# Editing a minibinder against a gamma-crystallin M3-like protein

The target was a gamma-crystallin M3-like protein from the fish group Percomorphaceae, and the sequence used may be just one domain of it. Gamma-crystallins are best known as structural proteins of the eye lens.

Target sequence: MTSTGMNMMSKIIFYEEKNFQGRSYECMSDCPDMSSYLSRCHSCRVERGCFMVYDRNNYMGNQYFMRRGEYSDYMSMMGMSDSIRSCRMIPMHRGSYRMRIYERENFGGQMSELMDDCDNVMDRFRMSNCMSCNVMEGHWLMYEQPQYRGRMMYVRPGEYRNFMNMGNSNMRFMSMRRITDSCY

Starting binder, 67 residues: MKKSEVLKKAREVLANYPDRKTPIPLQIDVDGRWYYIAQLSPNPDEFRVIVDEGGKVKFYTVSELER

Structure prediction before any mutation:
Amino acid sequence: MTSTGMNMMSKIIFYEEKNFQGRSYECMSDCPDMSSYLSRCHSCRVERGCFMVYDRNNYMGNQYFMRRGEYSDYMSMMGMSDSIRSCRMIPMHRGSYRMRIYERENFGGQMSELMDDCDNVMDRFRMSNCMSCNVMEGHWLMYEQPQYRGRMMYVRPGEYRNFMNMGNSNMRFMSMRRITDSCY
Amino acid sequence: MKKSEVLKKAREVLANYPDRKTPIPLQIDVDGRWYYIAQLSPNPDEFRVIVDEGGKVKFYTVSELER
């Protein structure tokens, strides 16, 4: 439960050392390059809202969906050898959700349209997987396995002709869900 | 936390990533609760389960989940 105005001020605080020690950087939006502010990041607090954090600059690499809470030992928690390098603020979305998913890269193959969570694209649409998508409305989490499991990727409105992450491997998704207040 | 169910599900999810050479963060859902799996080495039994319990994030080793 939040008061008016507090929902408009998403905030994450990053700390250089474990257990919220050392220099800190307060972020209320997207940050493409944490090295501009901290030499490393080993703990953080999400005080309001939700953020996606990344272990490479420019929203690349492994992704971690962070809800409100304290993250006292980043390396032990997330299994990463490197610190957080970038983050995206995930805004609260009110209104409808809509995306198109495609079986192959570059919007190829079978297309299906979603306005709600999908726990298994094969069961729902007889699609083997999702390899590209066009997000028209809302913010979503996509998962490599059915039932919102496995490796995860955050997508926001825009076109995703492929899902390259680190290196040249293209991710394939079997489930996806909306990011709503009920996710928290 | 249902430790045995969480451990079982974590191993099921990890089985789909047998050739990983670097840690990859994975997510699981058990009874509507979200957990992260942080695999720390290529050894499939060397991982941690991370859970958010009301804004406090806790870590569990395989050994702690088996107790």

The site considered here spanned two stretches of the target, Asn62 to Ser81 and Leu141 to Met152, along with Arg177. It combined strands, loops and a short helix, and was rich in tyrosine, methionine and arginine.

Every structure and outcome below came from prediction, and none from an assay. Each round's edits were made on the best design so far and judged against it.

## Round 1: Y17Q + P23A + A38M + F59Y

The binder's Tyr17 and Pro23 lay in loops, Ala38 in strand 2 and Phe59 in strand 4. The starting design could not be placed reliably on the target, so none had known contacts. According to the prediction, the edits made the binder worse at holding the target, and they were dropped. The variant had no dependable placement either, leaving nothing to explain the result.

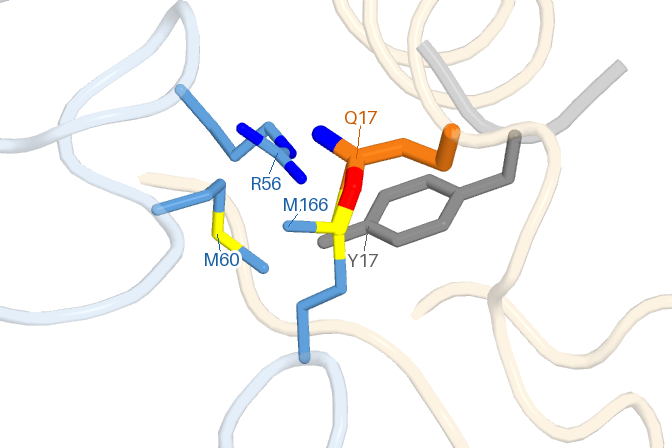
Y17Q near the target's Arg56, Met60 and Met166, with the old binder laid onto the new pose; in the close-ups the old side chain is gray, the new one orange and target residues blue. Dashes in these pictures mark polar contacts in a single prediction; the text follows the consensus of the predictions, so the two can differ.

## Round 2: P23G

The binder's loop residue Pro23, with no known partner, became glycine. The starting design remained the better predicted binder. Glycine frees a backbone that proline restrains, but with the pose still uncertain, I could not tie that to the outcome.

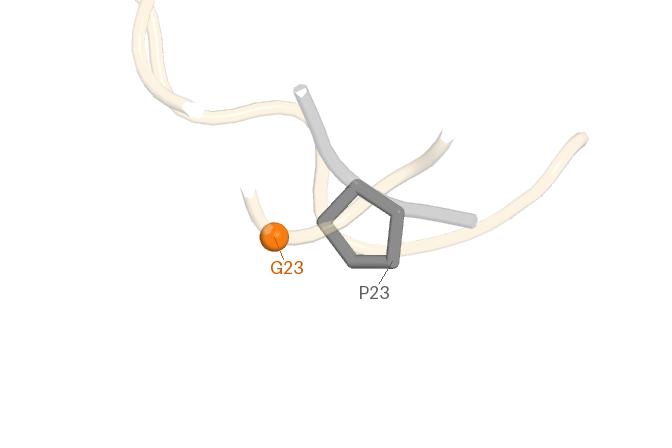
P23G, with the old binder laid onto the new pose and no target residue close enough to draw.

## Round 3: P23A + L26V + I28V

The binder's Pro23 became alanine, while Leu26 and Ile28 in strand 1 shrank to valine. None had assignable contacts. As modeled, the combination appeared to impair binding and was discarded. Again there was no trustworthy interface from which to read a cause.

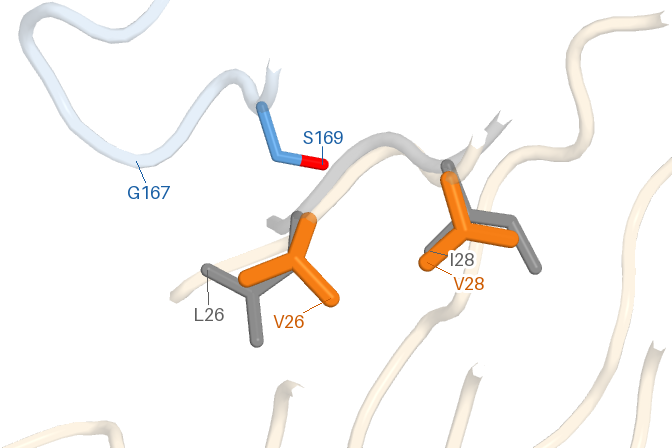
L26V and I28V near the target's Gly167 and Ser169, with the old binder laid onto the new pose.

## Round 4: V13L

Val13, in the binder's helix 1 and without established contacts, gained a carbon. Following the edit, predicted binding was about the same, so the starting design stayed. Leu13 did have a definable position, against the target's Arg149 and Gly150, but this brought no clear advantage.

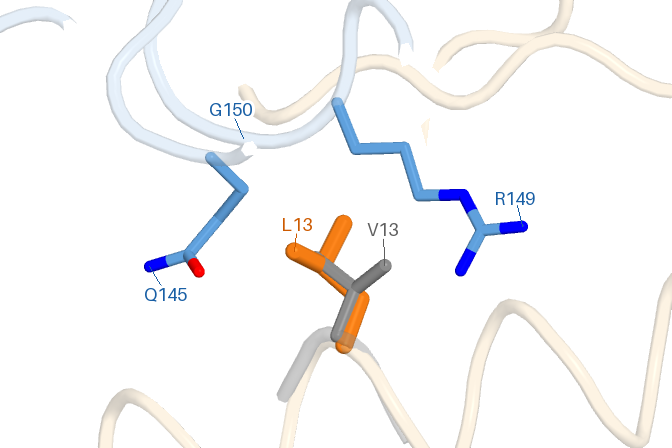
V13L with the target's Gln145, Arg149 and Gly150.

## Round 5: D52L

Asp52, in the binder's strand 3 and likewise without known partners, lost its charge. Predicted binding improved, and D52L was carried forward.

The binder now had a credible pose, with Leu52 just grazing the target's Arg67, Arg68, Gly69 and Tyr71. Such light contact hardly explained the gain. Perhaps leucine, which suits strands better than aspartate and is cheaper to shield from water, steadied this part of the sheet.

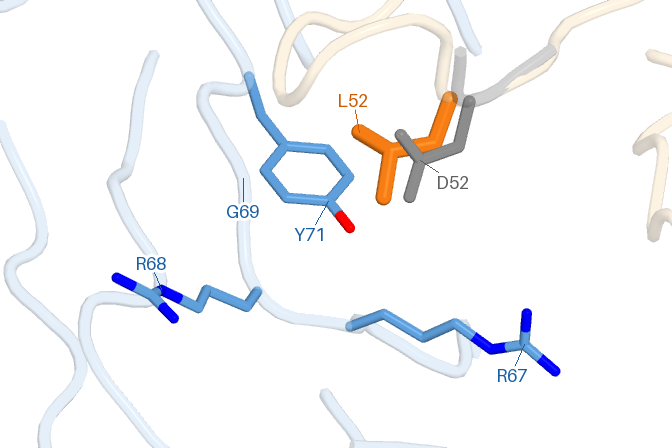
D52L with the target's Arg67, Arg68, Gly69 and Tyr71.

## Round 6: D29G + R48F

The binder's Asp29, in strand 1, formed a salt bridge with the target's Arg177, and its Arg48, in strand 3, brushed the target's Ser76 and Met77. The prediction made the variant far worse at holding the target, and it was rejected.

The pose became unreliable. Glycine cannot make the salt bridge and tends to weaken strands, while phenylalanine lacks arginine's polar tip, so either edit could have been responsible.

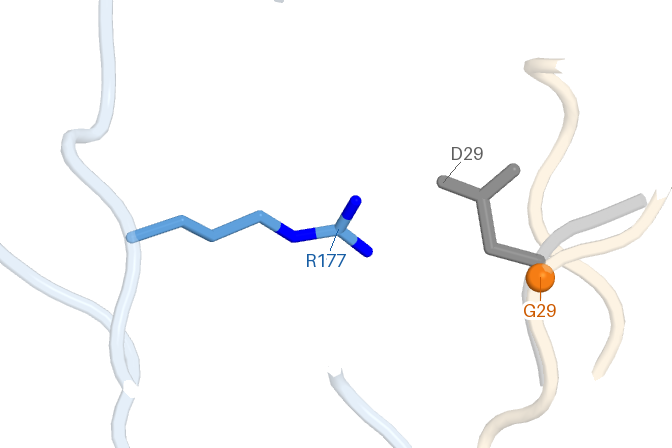
D29G with the target's Arg177, the variant laid onto the earlier design's pose.

## Round 7: P25Q + K56Y

Pro25, in a binder loop, rested against the target's Asn62 and Tyr64. The binder's Lys56, in strand 4, only skimmed the target's Glu70. The best design so far remained much the better predicted binder.

The variant could not be positioned with confidence. Proline against an aromatic ring is a favorable pairing, so I would suspect its loss first, though removing a positive charge near a glutamate may also have mattered.

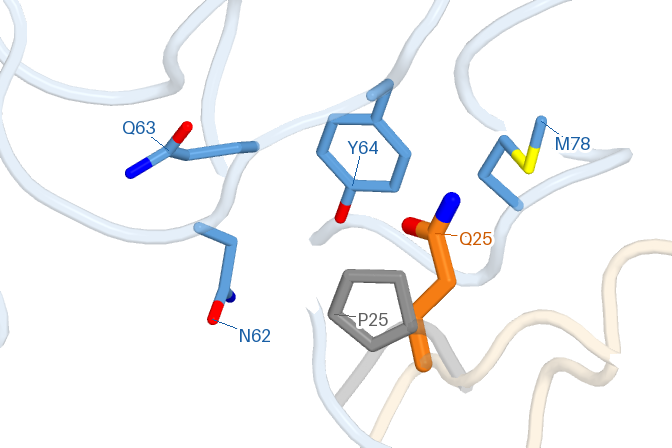
P25Q with the target's Asn62, Gln63, Tyr64 and Met78, the variant laid onto the earlier design's pose.

## Round 8: N16D + P23G

The binder's Asn16, in helix 1, lay against the target's Gln145, and its Pro23 against the target's Gly79. In the model, the pair appeared to enhance binding, and both edits were kept.

Asp16 added a hydrogen bond to Gln145. The Gly23 backbone hydrogen-bonded to the target's Asn62 and Tyr64 and to the backbone of Gly79, while the binder's Ile24 settled against the target's Arg151. Glycine offers an amide hydrogen and flexibility that proline lacks. Yet P23G alone had lost in round 2, so any benefit presumably depended on Leu52, Asp16 or both.

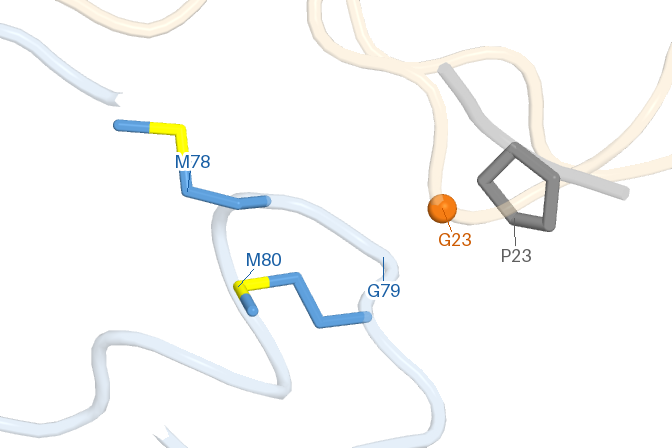
P23G with the target's Met78, Gly79 and Met80.

## Round 9: T22L + L26T + K56H

The binder's loop residue Thr22 and its Lys56 made glancing contacts with the target's Gly79 and Glu70, respectively, while its Leu26 sat against the target's Gly150 and Arg151. After these edits, computed binding was greatly reduced, and none was retained.

No convincing pose survived. The shorter, more polar threonine may have covered the Gly150 and Arg151 surface poorly, but the other edits could have contributed.

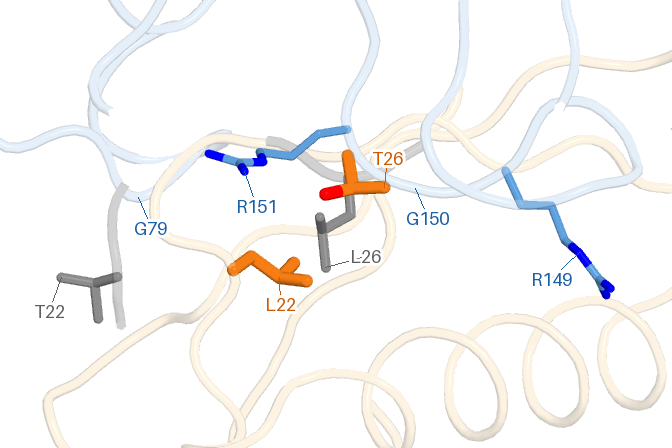
L26T and T22L with the target's Gly79, Arg149, Gly150 and Arg151, the variant laid onto the earlier design's pose.

## Round 10: E12Y + V13L + Q27W

In the binder's helix 1, Glu12 made a salt bridge with the target's Arg149, and Val13 touched the target's Gln145 and Arg149. The binder's Gln27, in strand 1, hydrogen-bonded to the target's Tyr143 and Arg177 and paired backbones with its Gly150. Predicted binding deteriorated sharply, and the set was dropped.

The placement was again uncertain. V13L had been neutral alone, albeit on the starting design, so the lost charge or a tryptophan crowding the backbone pairing seemed likelier causes.

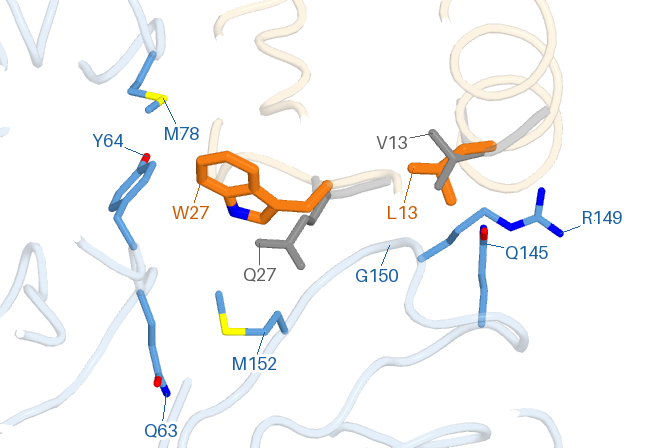
Q27W and V13L with the target's Gln63, Tyr64, Met78, Gln145, Arg149, Gly150 and Met152, the variant laid onto the earlier design's pose.

## Round 11: E12L + R48Q

The binder's Glu12 paired with the target's Arg149, and its Arg48 now donated a hydrogen bond to the backbone of the target's Ser76. By the prediction, the variant held the target far less well, so it was set aside.

It had no reliable pose. Leucine cannot pair with an arginine's charge, and glutamine may have been too short to reach Ser76. Both positions had now featured in earlier large losses too, though neither had been edited alone.

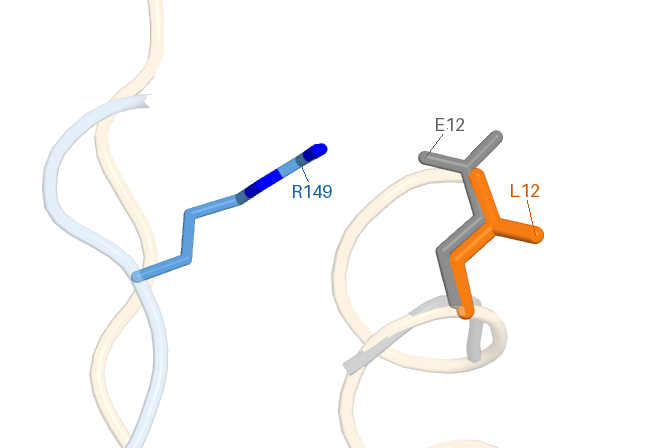
E12L with the target's Arg149, the variant laid onto the earlier design's pose.

## Round 12: I24Q + Q27H

The binder's loop residue Ile24 leaned on the target's Arg151, and its Gln27 engaged the target's Tyr143, Gly150 and Arg177. The variant outperformed the best design so far in predicted binding and replaced it.

Gln24 kept the Arg151 contact. His27 gave up the hydrogen bonds to Tyr143 and Arg177 but lay against the target's Tyr143 and Met152, preserved the backbone pairing and added a hydrogen bond to the Gly150 backbone. A compact polar ring may fit where tryptophan would not, though the credit could not be divided between the edits. The binder's Gly23 lost its bond to the target's Asn62, and its Glu12 lost the bridge to Arg149, which evidently was not indispensable.

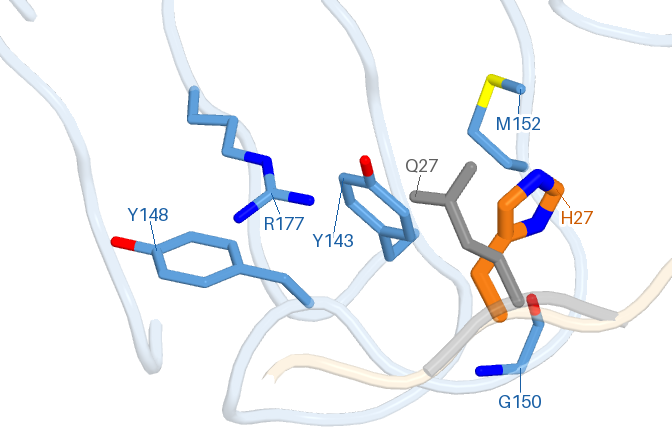
Q27H with the target's Tyr143, Tyr148, Gly150, Met152 and Arg177.

## Round 13: Q24E + R48A

The binder's Gln24 rested on the target's Arg151, and its Arg48 hydrogen-bonded to the backbone of the target's Ser76 and Met77. The modeled edits appeared to weaken binding and were not kept.

Glu24 gained a salt bridge with Arg151, but Ala48 made no lasting contact. Elsewhere, the binder's Asp16 lost a salt bridge it had formed with the target's Arg149, its Lys9 came close to that like charge, and its Tyr36 left the target's Tyr64. The new bridge apparently could not offset these costs.

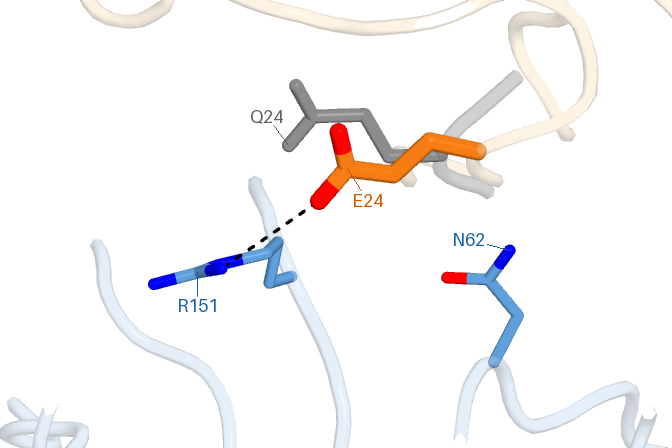
Q24E with the target's Asn62 and Arg151.

## Round 14: T22S + R33Q + W34M

The binder's Thr22 grazed the target's Ser81. In strand 2, Arg33 had no steady partner, whereas Trp34 spread over the target's Phe65, Arg67, Leu141, Arg177 and Cys183. Following the edits, predicted binding was enhanced, and all were carried forward.

Ser22 lightly touched the target's Asn62 and Met166, Gln33 brushed Arg67, and Met34 retained only Phe65. These sparse contacts did not explain the gain, although removing a positive charge near Arg67 might have helped.

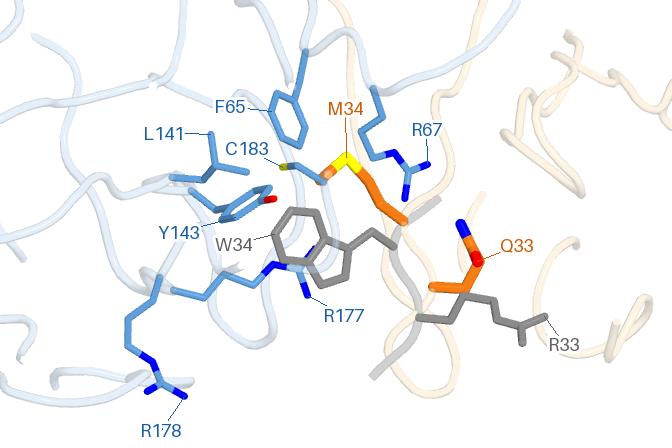
W34M and R33Q with the target's Phe65, Arg67, Leu141, Tyr143, Arg177, Arg178 and Cys183.

## Round 15: F59A

The binder's Phe59, in strand 4, pressed against the target's Met77. Predicted binding improved with alanine, and the edit was kept.

Ala59 made only slight contact with Met77. Since this edit stood alone, the ring was apparently a liability here, perhaps because it kept the sheet from seating against the target's helix.

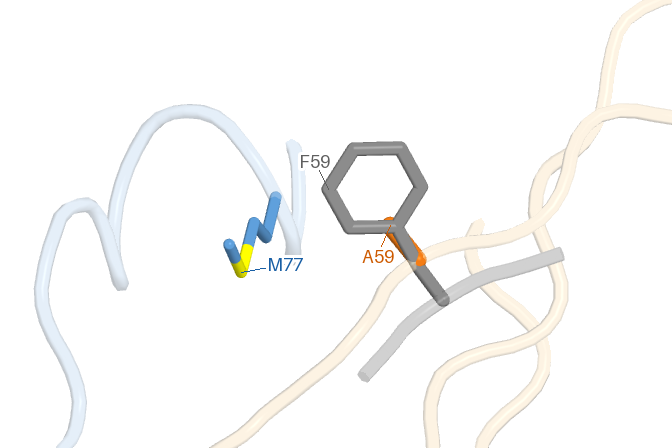
F59A with the target's Met77.

## Round 16: K9E + R20W + N43D + I50L

The binder's Lys9, in helix 1, and its loop residues Arg20 and Asn43 had no steady target contacts. Its Ile50, in strand 3, lay against the target's Met77 and Met78. According to the prediction, the variant held the target better, and the edits were kept.

Glu9 formed a salt bridge with the target's Arg149, and Leu50 reached the target's Tyr74 as well as both methionines. Trp20 and Asp43 found no steady partners. The binder's Val13 gained contact with Arg149 and its Ser22 a hydrogen bond to the target's Ser81, while its Tyr36 left Met78. Better charge matching and hydrophobic fit were plausible causes, but neither was isolated.

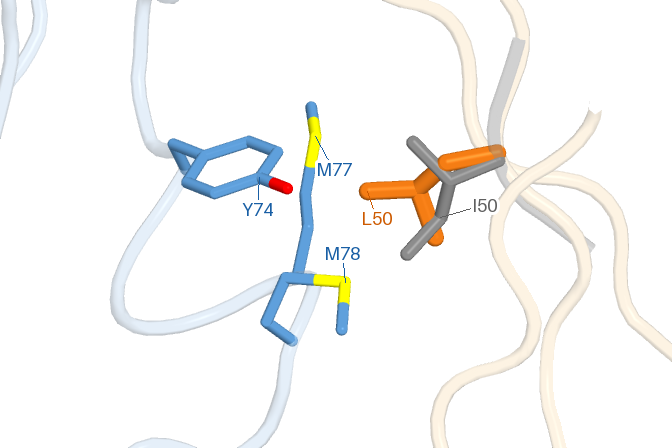
I50L with the target's Tyr74, Met77 and Met78.

## The final design

The round 16 design was the best overall, with a confidently modeled interface and far better predicted binding than the start. It carried K9E + N16D + R20W + T22S + G23 from P23G, together with I24Q + Q27H + R33Q + W34M + N43D + I50L + D52L + F59A.

Final sequence: MKKSEVLKEAREVLADYPDWKSGQPLHIDVDGQMYYIAQLSPDPDEFRVLVLEGGKVKAYTVSELER

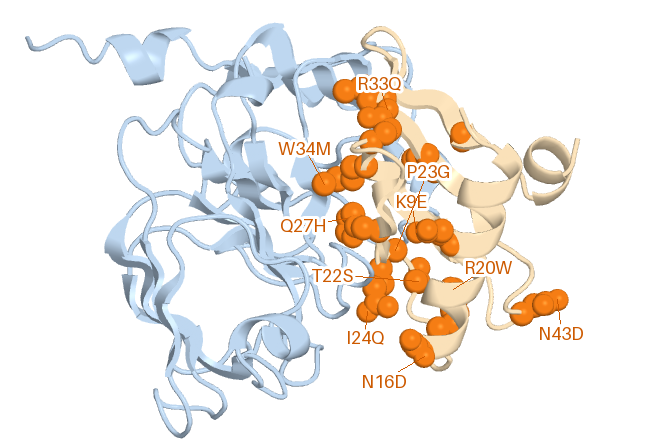
The whole final complex, with the target pale blue, the binder pale orange and side chains that differ from the start as orange spheres.

## What this target wants from a binder

The predictions favored acidic side chains facing the target's arginines: binder Glu9 and Glu12 at Arg149, and Asp29 at Arg177. Nearby, binder Asp16 and Tyr17 hydrogen-bonded to the target's Gln145 and Glu144, respectively.

They also favored close backbone contact. Binder His27 paired with the target's Gly150, supported by nonpolar Leu26, while binder Gly55 and Val57 paired with the target's Glu70. In the binder's loop, small Ser22 and Gly23 hydrogen-bonded to the target, and Pro25 lay against its Tyr64.

Around the target's Tyr74, Met77 and Met78, the models preferred modest aliphatic side chains, namely binder Ala38, Leu50, Val57 and Ala59, with Arg48 reaching the helix backbone. Leucine was preferred to aspartate at binder position 52, beside the target's Arg67.

The predictions argued against phenylalanine at binder position 59 and, less directly, against positive charge near the target's arginines. Every variant that replaced binder Glu12, Pro25, Leu26, Asp29, Arg48 or Lys56, or put tryptophan at 27, had weaker predicted binding. Those edits always came with others, so they are cautions rather than proven requirements.